A nanobody against a DUF1942 protein from Gordonia paraffinivorans

The starting design was a 113-residue nanobody with no reliably modelled position on its target, a DUF1942 domain-containing protein from Gordonia paraffinivorans. Nothing was measured at the bench: the structures and the effects on binding were all computed. Residues are numbered sequentially along each chain, not by an antibody scheme.

Target sequence: MATAKAASDPVYVNYEGDWAGYVTLNGASLNSREMTVDVTIQATKGRIPVNPLYFIAKAPDGTTYEYSWTGDSTLHSGELPAGQKTRGTVVLDVAGGPEPNQVIYEGPLGEQLASWTIRWKKAAPKTTPERSAPFGSTGS

Starting design: EVQLVESGGGVVQPGGSLRLSCVASRIGYLLLAVAWYRQTPGNQRDWLATILRYGSTNYADSVKGRFTVSRDNAKNTVYLQMNSLRPEDTALYYCRDFEYDYWGQGTLVTVSS

Predicted starting complex, target first:
Amino acid sequence: MATAKAASDPVYVNYEGDWAGYVTLNGASLNSREMTVDVTIQATKGRIPVNPLYFIAKAPDGTTYEYSWTGDSTLHSGELPAGQKTRGTVVLDVAGGPEPNQVIYEGPLGEQLASWTIRWKKAAPKTTPERSAPFGSTGS
Amino acid sequence: EVQLVESGGGVVQPGGSLRLSCVASRIGYLLLAVAWYRQTPGNQRDWLATILRYGSTNYADSVKGRFTVSRDNAKNTVYLQMNSLRPEDTALYYCRDFEYDYWGQGTLVTVSS
């Protein structure tokens, strides 16, 4: 299991003047089957059509990962009017594929609106029990 | 005010095949994520299969190996290929667009000798 720490800066997005706001990638986690991204979306103009399906991930070889139908995503779909914000998770199905390193937020026509490069921090390896060094003979 | 339109339903004998199609009624409306459902009288709609924009698929256990969902993005069309049909597959089949939760009116499939 790997994690990425929260991004520090929101990304401005503007969809053809119809709506605009900021998207923050708060953090992500990865295991062999699922990638979970935690996002905040804040609308500043119009109404943002929020949908977890607008988030994808990619691996360096171009493999694209999409929303997990069976995952427990918490980002709720709906329209987000200016002045409001929402936060939730999007779970992506990465089973069987290479490690993703990019999250992309897309518009309804597949336009890339924002992207984040992910540097995973893997959990420390479980400590192997420390092998006792053979003690030098004492005192006998 | 987008409607989805299913087509390809009909009457077929057990063991037969049908290919259903799903399109949007409005030109320029791109299907992002589409699922197929079916409904028999007196029952809730049952989910069958889902396909996402980049081709990821998932299937209900009841249809795995017999049904295949696919898409042709140049035609903005989603298909459900149904093989090895059984009488219990008789139902009204719907496609559903998850972006804005649009449904079609359904296409009837009858599997009968």

The first mutant carried L52H and G55M in the binder's CDR2, where neither original residue had assignable contacts. The pair was predicted to weaken binding. This mutant could not be placed reliably either, so the structures offered no explanation, and the starting sequence remained the working design.

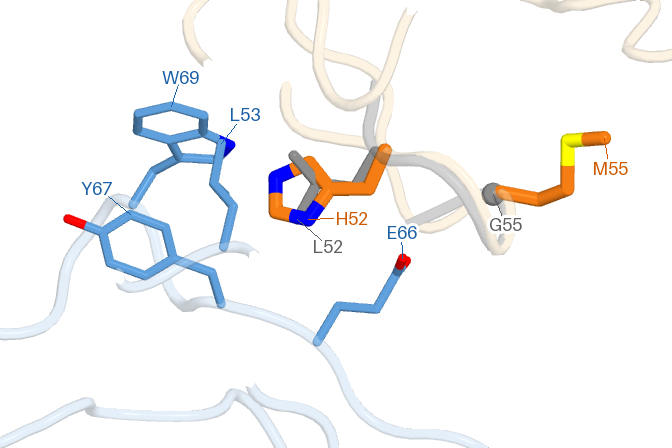
L52H and G55M near target L53, E66, Y67 and W69, with old side chains gray, new ones orange and target residues blue. These views use one predicted model apiece and draw its polar contacts as dashes; the discussion ignores those that don't recur across predictions.

Next came L30I and L32T in CDR1, L52V in CDR2 and Y100F in CDR3, again with no known contacts to start from. Predicted binding weakened. The binder's placement stayed uncertain, and no single substitution could be blamed.

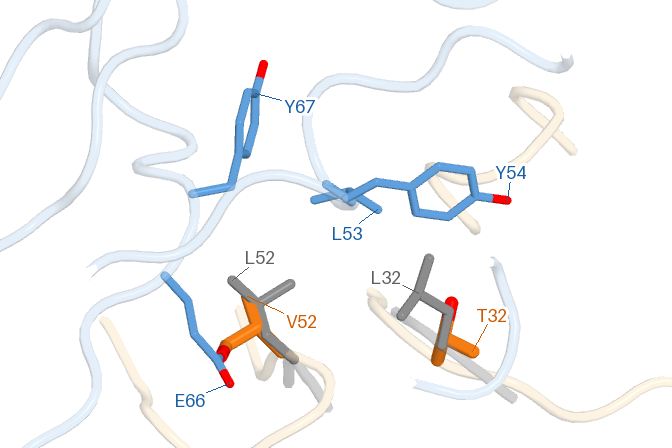
L52V and L32T near target L53, Y54, E66 and Y67.

Y54V in the binder's CDR2 was combined with F98M, E99R and Y100W in CDR3, replacing residues with no established partners. This set was predicted to strengthen binding greatly and became the working design. A well-defined interface appeared. Binder V54 lay against target T64 and E66, with a backbone hydrogen bond to the latter, M98 made a backbone hydrogen bond to target N51, and W100 rested on target P108 and L109. Binder R99 formed a salt bridge with target E106, hydrogen bonded to the backbone of L53, G107 and P108, and met target Y54 through packing and a backbone hydrogen bond. Exchanging a negative charge for a positive one beside E106 plausibly helped, although the four substitutions were not separated.

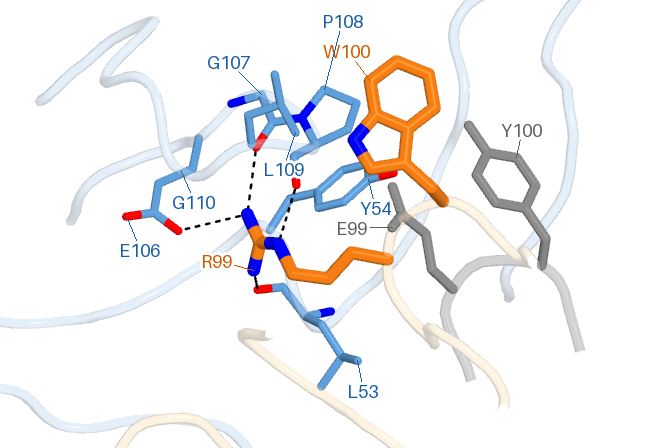
E99R and Y100W with target L53, Y54 and E106 through G110.

In the binder's CDR2, I51V shortened a residue with no consistent target contact, while L52G removed a side chain resting on target E66 and W69. Together they were predicted to weaken binding. V51 only grazed W69, G52 only grazed E66 and W69, and binder T57 lost its backbone hydrogen bond to W69. New contacts from binder S56, R99 and W100 apparently did not compensate.

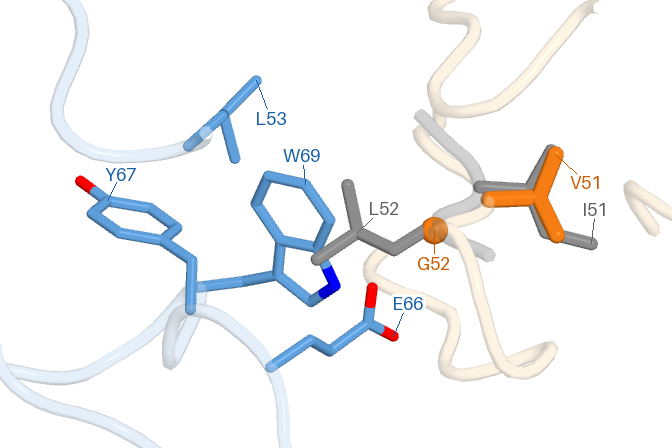
L52G and I51V near target L53, E66, Y67 and W69.

L52G was then made alone, removing the same leucine from target E66 and W69. It too weakened predicted binding. Binder R53 gained packing on target I56 and E66, and binder S56 a backbone hydrogen bond to E66, but glycine made little contact and binder T57 again lost its bond. The leucine probably filled space and steadied the surrounding loop.

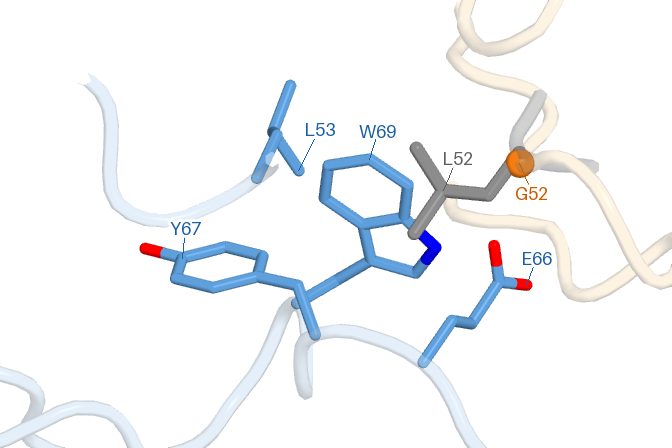
L52G near target L53, E66, Y67 and W69.

L52V replaced that leucine, lying on target E66 and W69, with a shorter hydrophobic residue. The predicted weakening was large, and the binder no longer had a dependable placement. Because glycine had cost less, lost bulk alone seemed an insufficient reason; valine's branching close to the backbone may have fitted poorly.

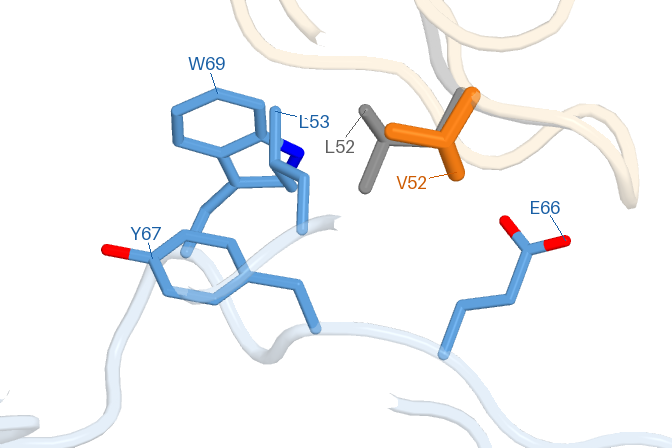
L52V near target L53, E66, Y67 and W69.

Another mutant paired I51V, at a position without steady contacts, with W100Q, whose tryptophan had covered target P108 and L109. It was predicted to strengthen binding, and both substitutions were carried forward. V51 still made no consistent contact, and Q100 packed only on P108. The contacts did not explain the gain or show which substitution produced it.

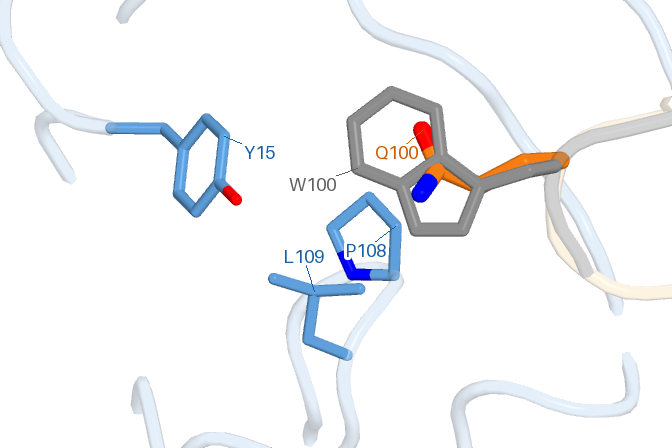
W100Q with target Y15, P108 and L109.

S56A and Q100K changed a binder serine hydrogen bonded to target W69 and the glutamine on target P108. Binding was predicted to weaken sharply. Alanine, lacking a hydroxyl, lost the bond and scarcely reached W69, while lysine still lay against P108. The missing bond was a likely cost, though the added charge may also have mattered.

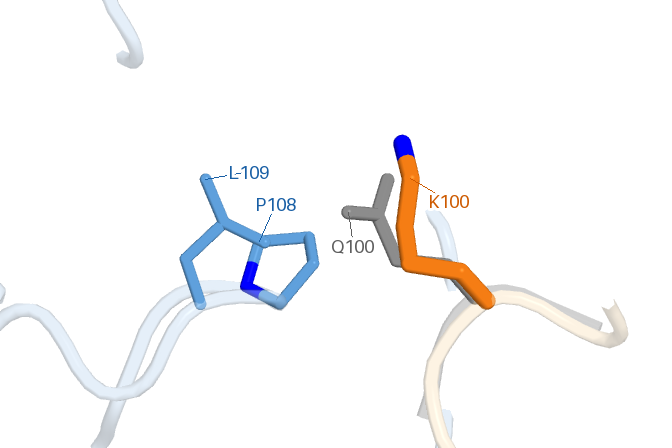
Q100K beside target P108 and L109.

T50N, R53E, S56G and R99H came together. Binder T50 and S56 had contacted target W69, R53 had formed salt bridges with target E66 and E106, and R99 had held its network around target Y54 and E106. A large loss of binding was predicted, with no reliable pose remaining. Removing both arginines and placing a glutamate near the target's acidic residues was a plausible cause, but the individual effects were unresolved.

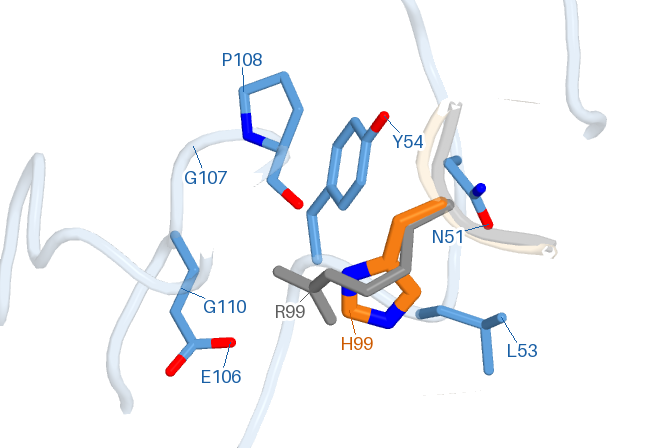
R99H, laid onto the earlier design's pose, with target N51, L53, Y54, E106 and P108.

T57V exchanged a hydroxyl for a methyl group at a binder residue that had made a backbone hydrogen bond to target W69. The substitution was predicted to strengthen binding and joined the working design. Valine only brushed W69 and the bond was gone, so the contacts left this improvement unexplained.

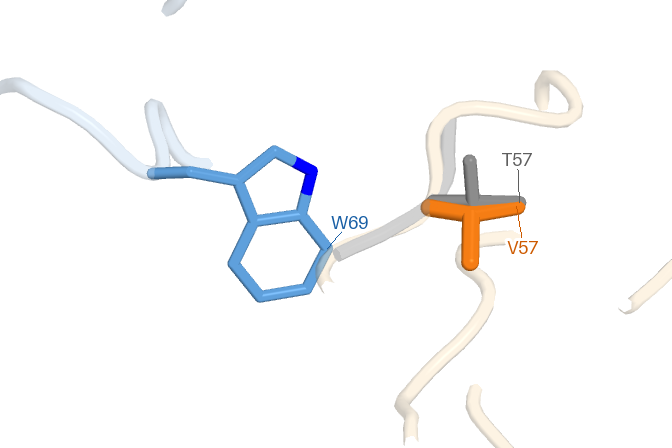
T57V beside target W69.

R99I removed the binder arginine that had paired with target E106, packed on target Y54 and bonded to the nearby backbone. On its own, it was predicted to weaken binding severely, and the complex could no longer be modelled with confidence. Isoleucine offered neither a charge nor side-chain hydrogen bonds, which suggested that arginine's polar network anchored the interface.

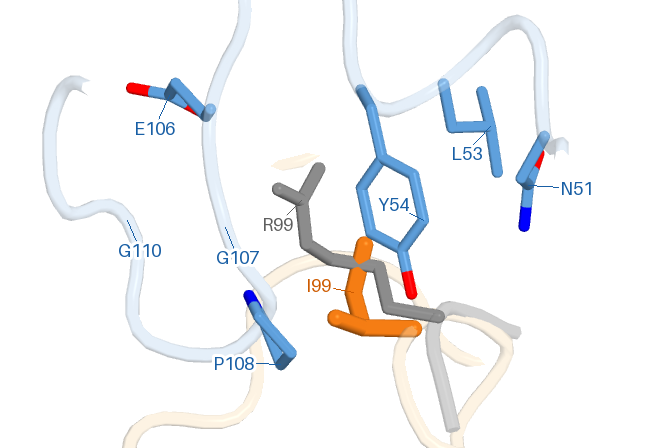
R99I with target N51, L53, Y54, E106 and P108.

The next mutant combined A33E, T50I, L52F and V54A. Binder A33 had grazed target L53, T50 had packed on target W69, L52 by now lay across target E66, Y67 and W69, and V54 had met target T64 and E66. Predicted binding fell steeply. E33 packed on L53 but brought its negative charge near E66. I50 kept W69, F52 lost it, and A54 hardly reached E66. Although binder W47 and M98 gained contact with W69, binder Y29 left target L109, and binder R53 and S56 lost hydrogen bonds. Charge repulsion and a disturbed CDR2 fit may both have contributed.

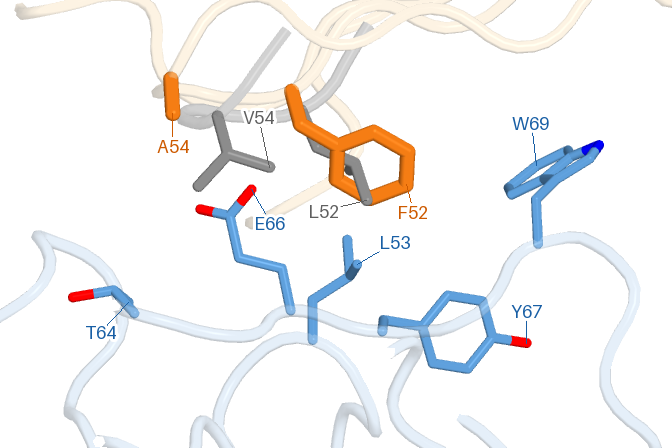
L52F and V54A with target L53, T64, E66, Y67 and W69.

L32F and S56Y put aromatic rings where a binder leucine had skimmed target P108, L109 and G110 and a serine had bonded to target W69. They were predicted to weaken binding greatly. No trustworthy pose remained, perhaps because one or both rings were too bulky.

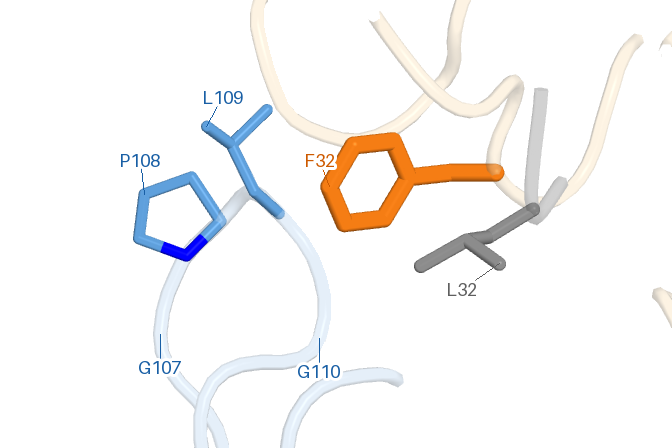
L32F, laid onto the earlier design's pose, with target G107 through G110.

Q100M replaced the binder glutamine resting on target P108. Predicted binding was essentially unchanged, and the working design kept glutamine. Methionine reached target L109 as well as P108, as tryptophan had, suggesting that extra hydrophobic contact from this position brought little benefit.

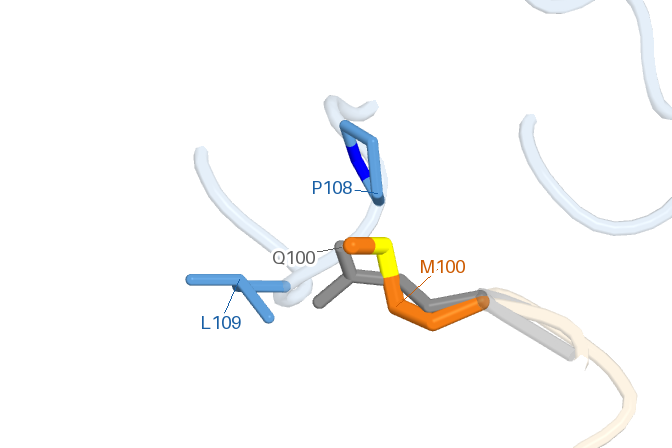
Q100M beside target P108 and L109.

Y29M and R53H altered a binder tyrosine lying on target L109 and the arginine bridging target E66 and E106. This mutant was predicted to weaken binding. M29 had no lasting contact, and H53 kept the backbone hydrogen bond to E66 but lost both salt bridges. Binder Q100 shifted from target P108 to L109, while R99 gained packing on P108. Either the lost charge pairing or the lost tyrosine contact could have been responsible.

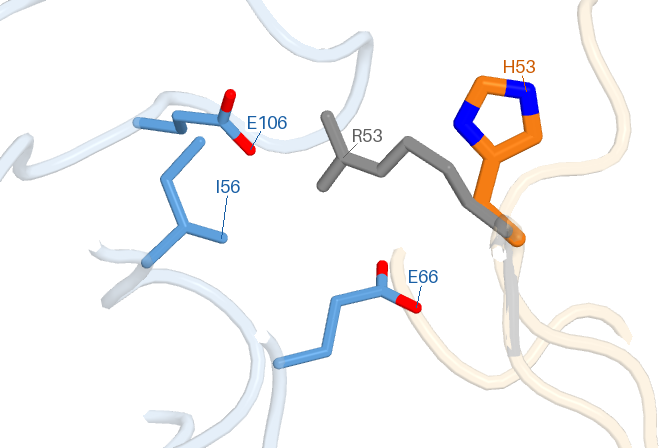
R53H with target I56, E66 and E106.

S56A alone removed the hydroxyl from the binder serine bonded to target W69. Weaker binding was predicted. Alanine made only glancing contact with W69, supporting a role for the hydrogen bond. The loss was smaller than with S56A and Q100K together, hinting that lysine had added its own cost, although the working design had since acquired T57V.

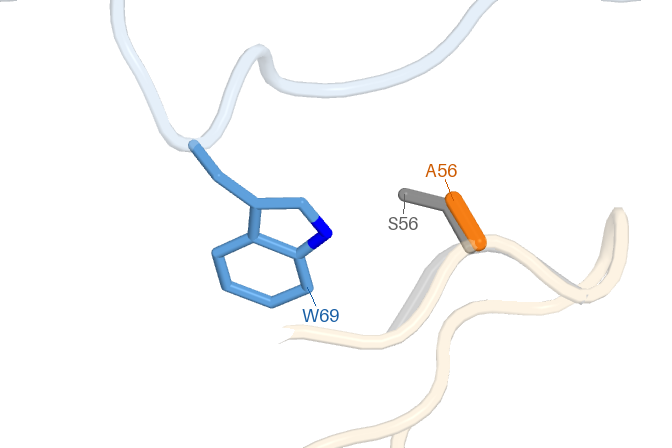
S56A beside target W69.

T50Y and L52H changed the binder threonine on target W69 and the leucine spanning target E66, Y67 and W69. The pair was predicted to weaken binding by a wide margin, and the binder's placement became uncertain. Tyrosine may have crowded W69, or the more polar histidine may have failed to replace leucine's packing.

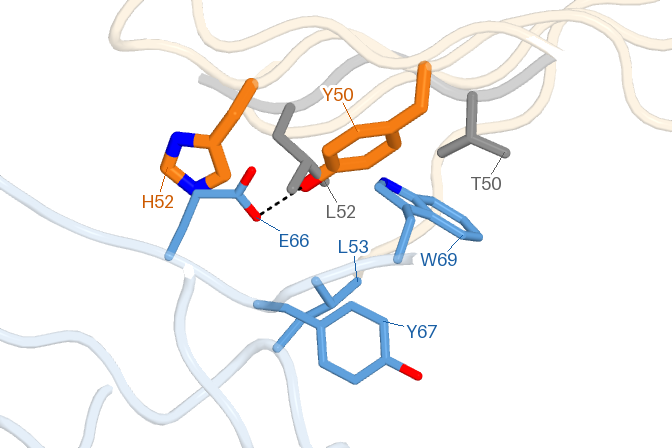
L52H and T50Y near target L53, E66, Y67 and W69.

The best design overall was the one reached with T57V, differing from the start by I51V, Y54V, T57V, F98M, E99R and Y100Q. It had a confidently modelled interface and was predicted to bind far more strongly than the starting design.

Final design: EVQLVESGGGVVQPGGSLRLSCVASRIGYLLLAVAWYRQTPGNQRDWLATVLRVGSVNYADSVKGRFTVSRDNAKNTVYLQMNSLRPEDTALYYCRDMRQDYWGQGTLVTVSS

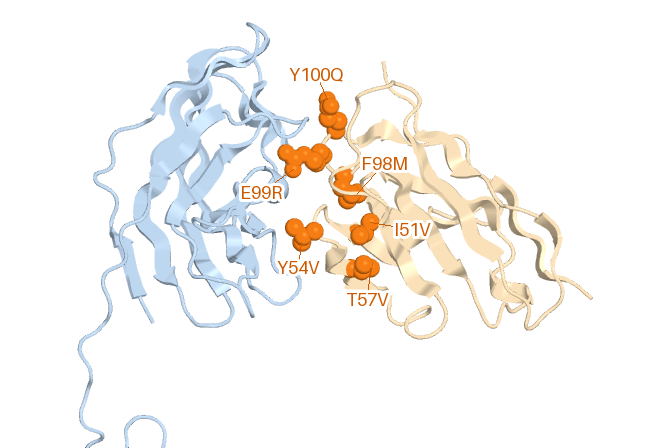
The whole final complex, with the target pale blue, the binder pale orange and side chains that differ from the start as orange spheres.

The predictions favored a binder that met the target's acidic residues with arginines and packed closely around target W69. Binder R99 was the best-supported anchor, joining target E106, Y54 and the neighboring backbone. Binder R53 bridged target E66 and E106, though its contribution was never isolated. Around W69, the models preferred leucine at binder position 52 and a small hydrogen-bonding serine at 56, with further packing from T50 and N58. Binder V54 on target T64 and E66, M98 on target N51 and Y29 on target L109 extended the interface. Glutamine and methionine served about equally at binder position 100, against target P108, and valine was preferred to threonine at 57.

The predictions disfavored shortening binder L52, removing the hydroxyl of S56 and replacing R99. Combined substitutions also argued, less directly, against acidic residues at binder positions 33 and 53, bulky rings at 32, 50 and 56, and lysine at 100.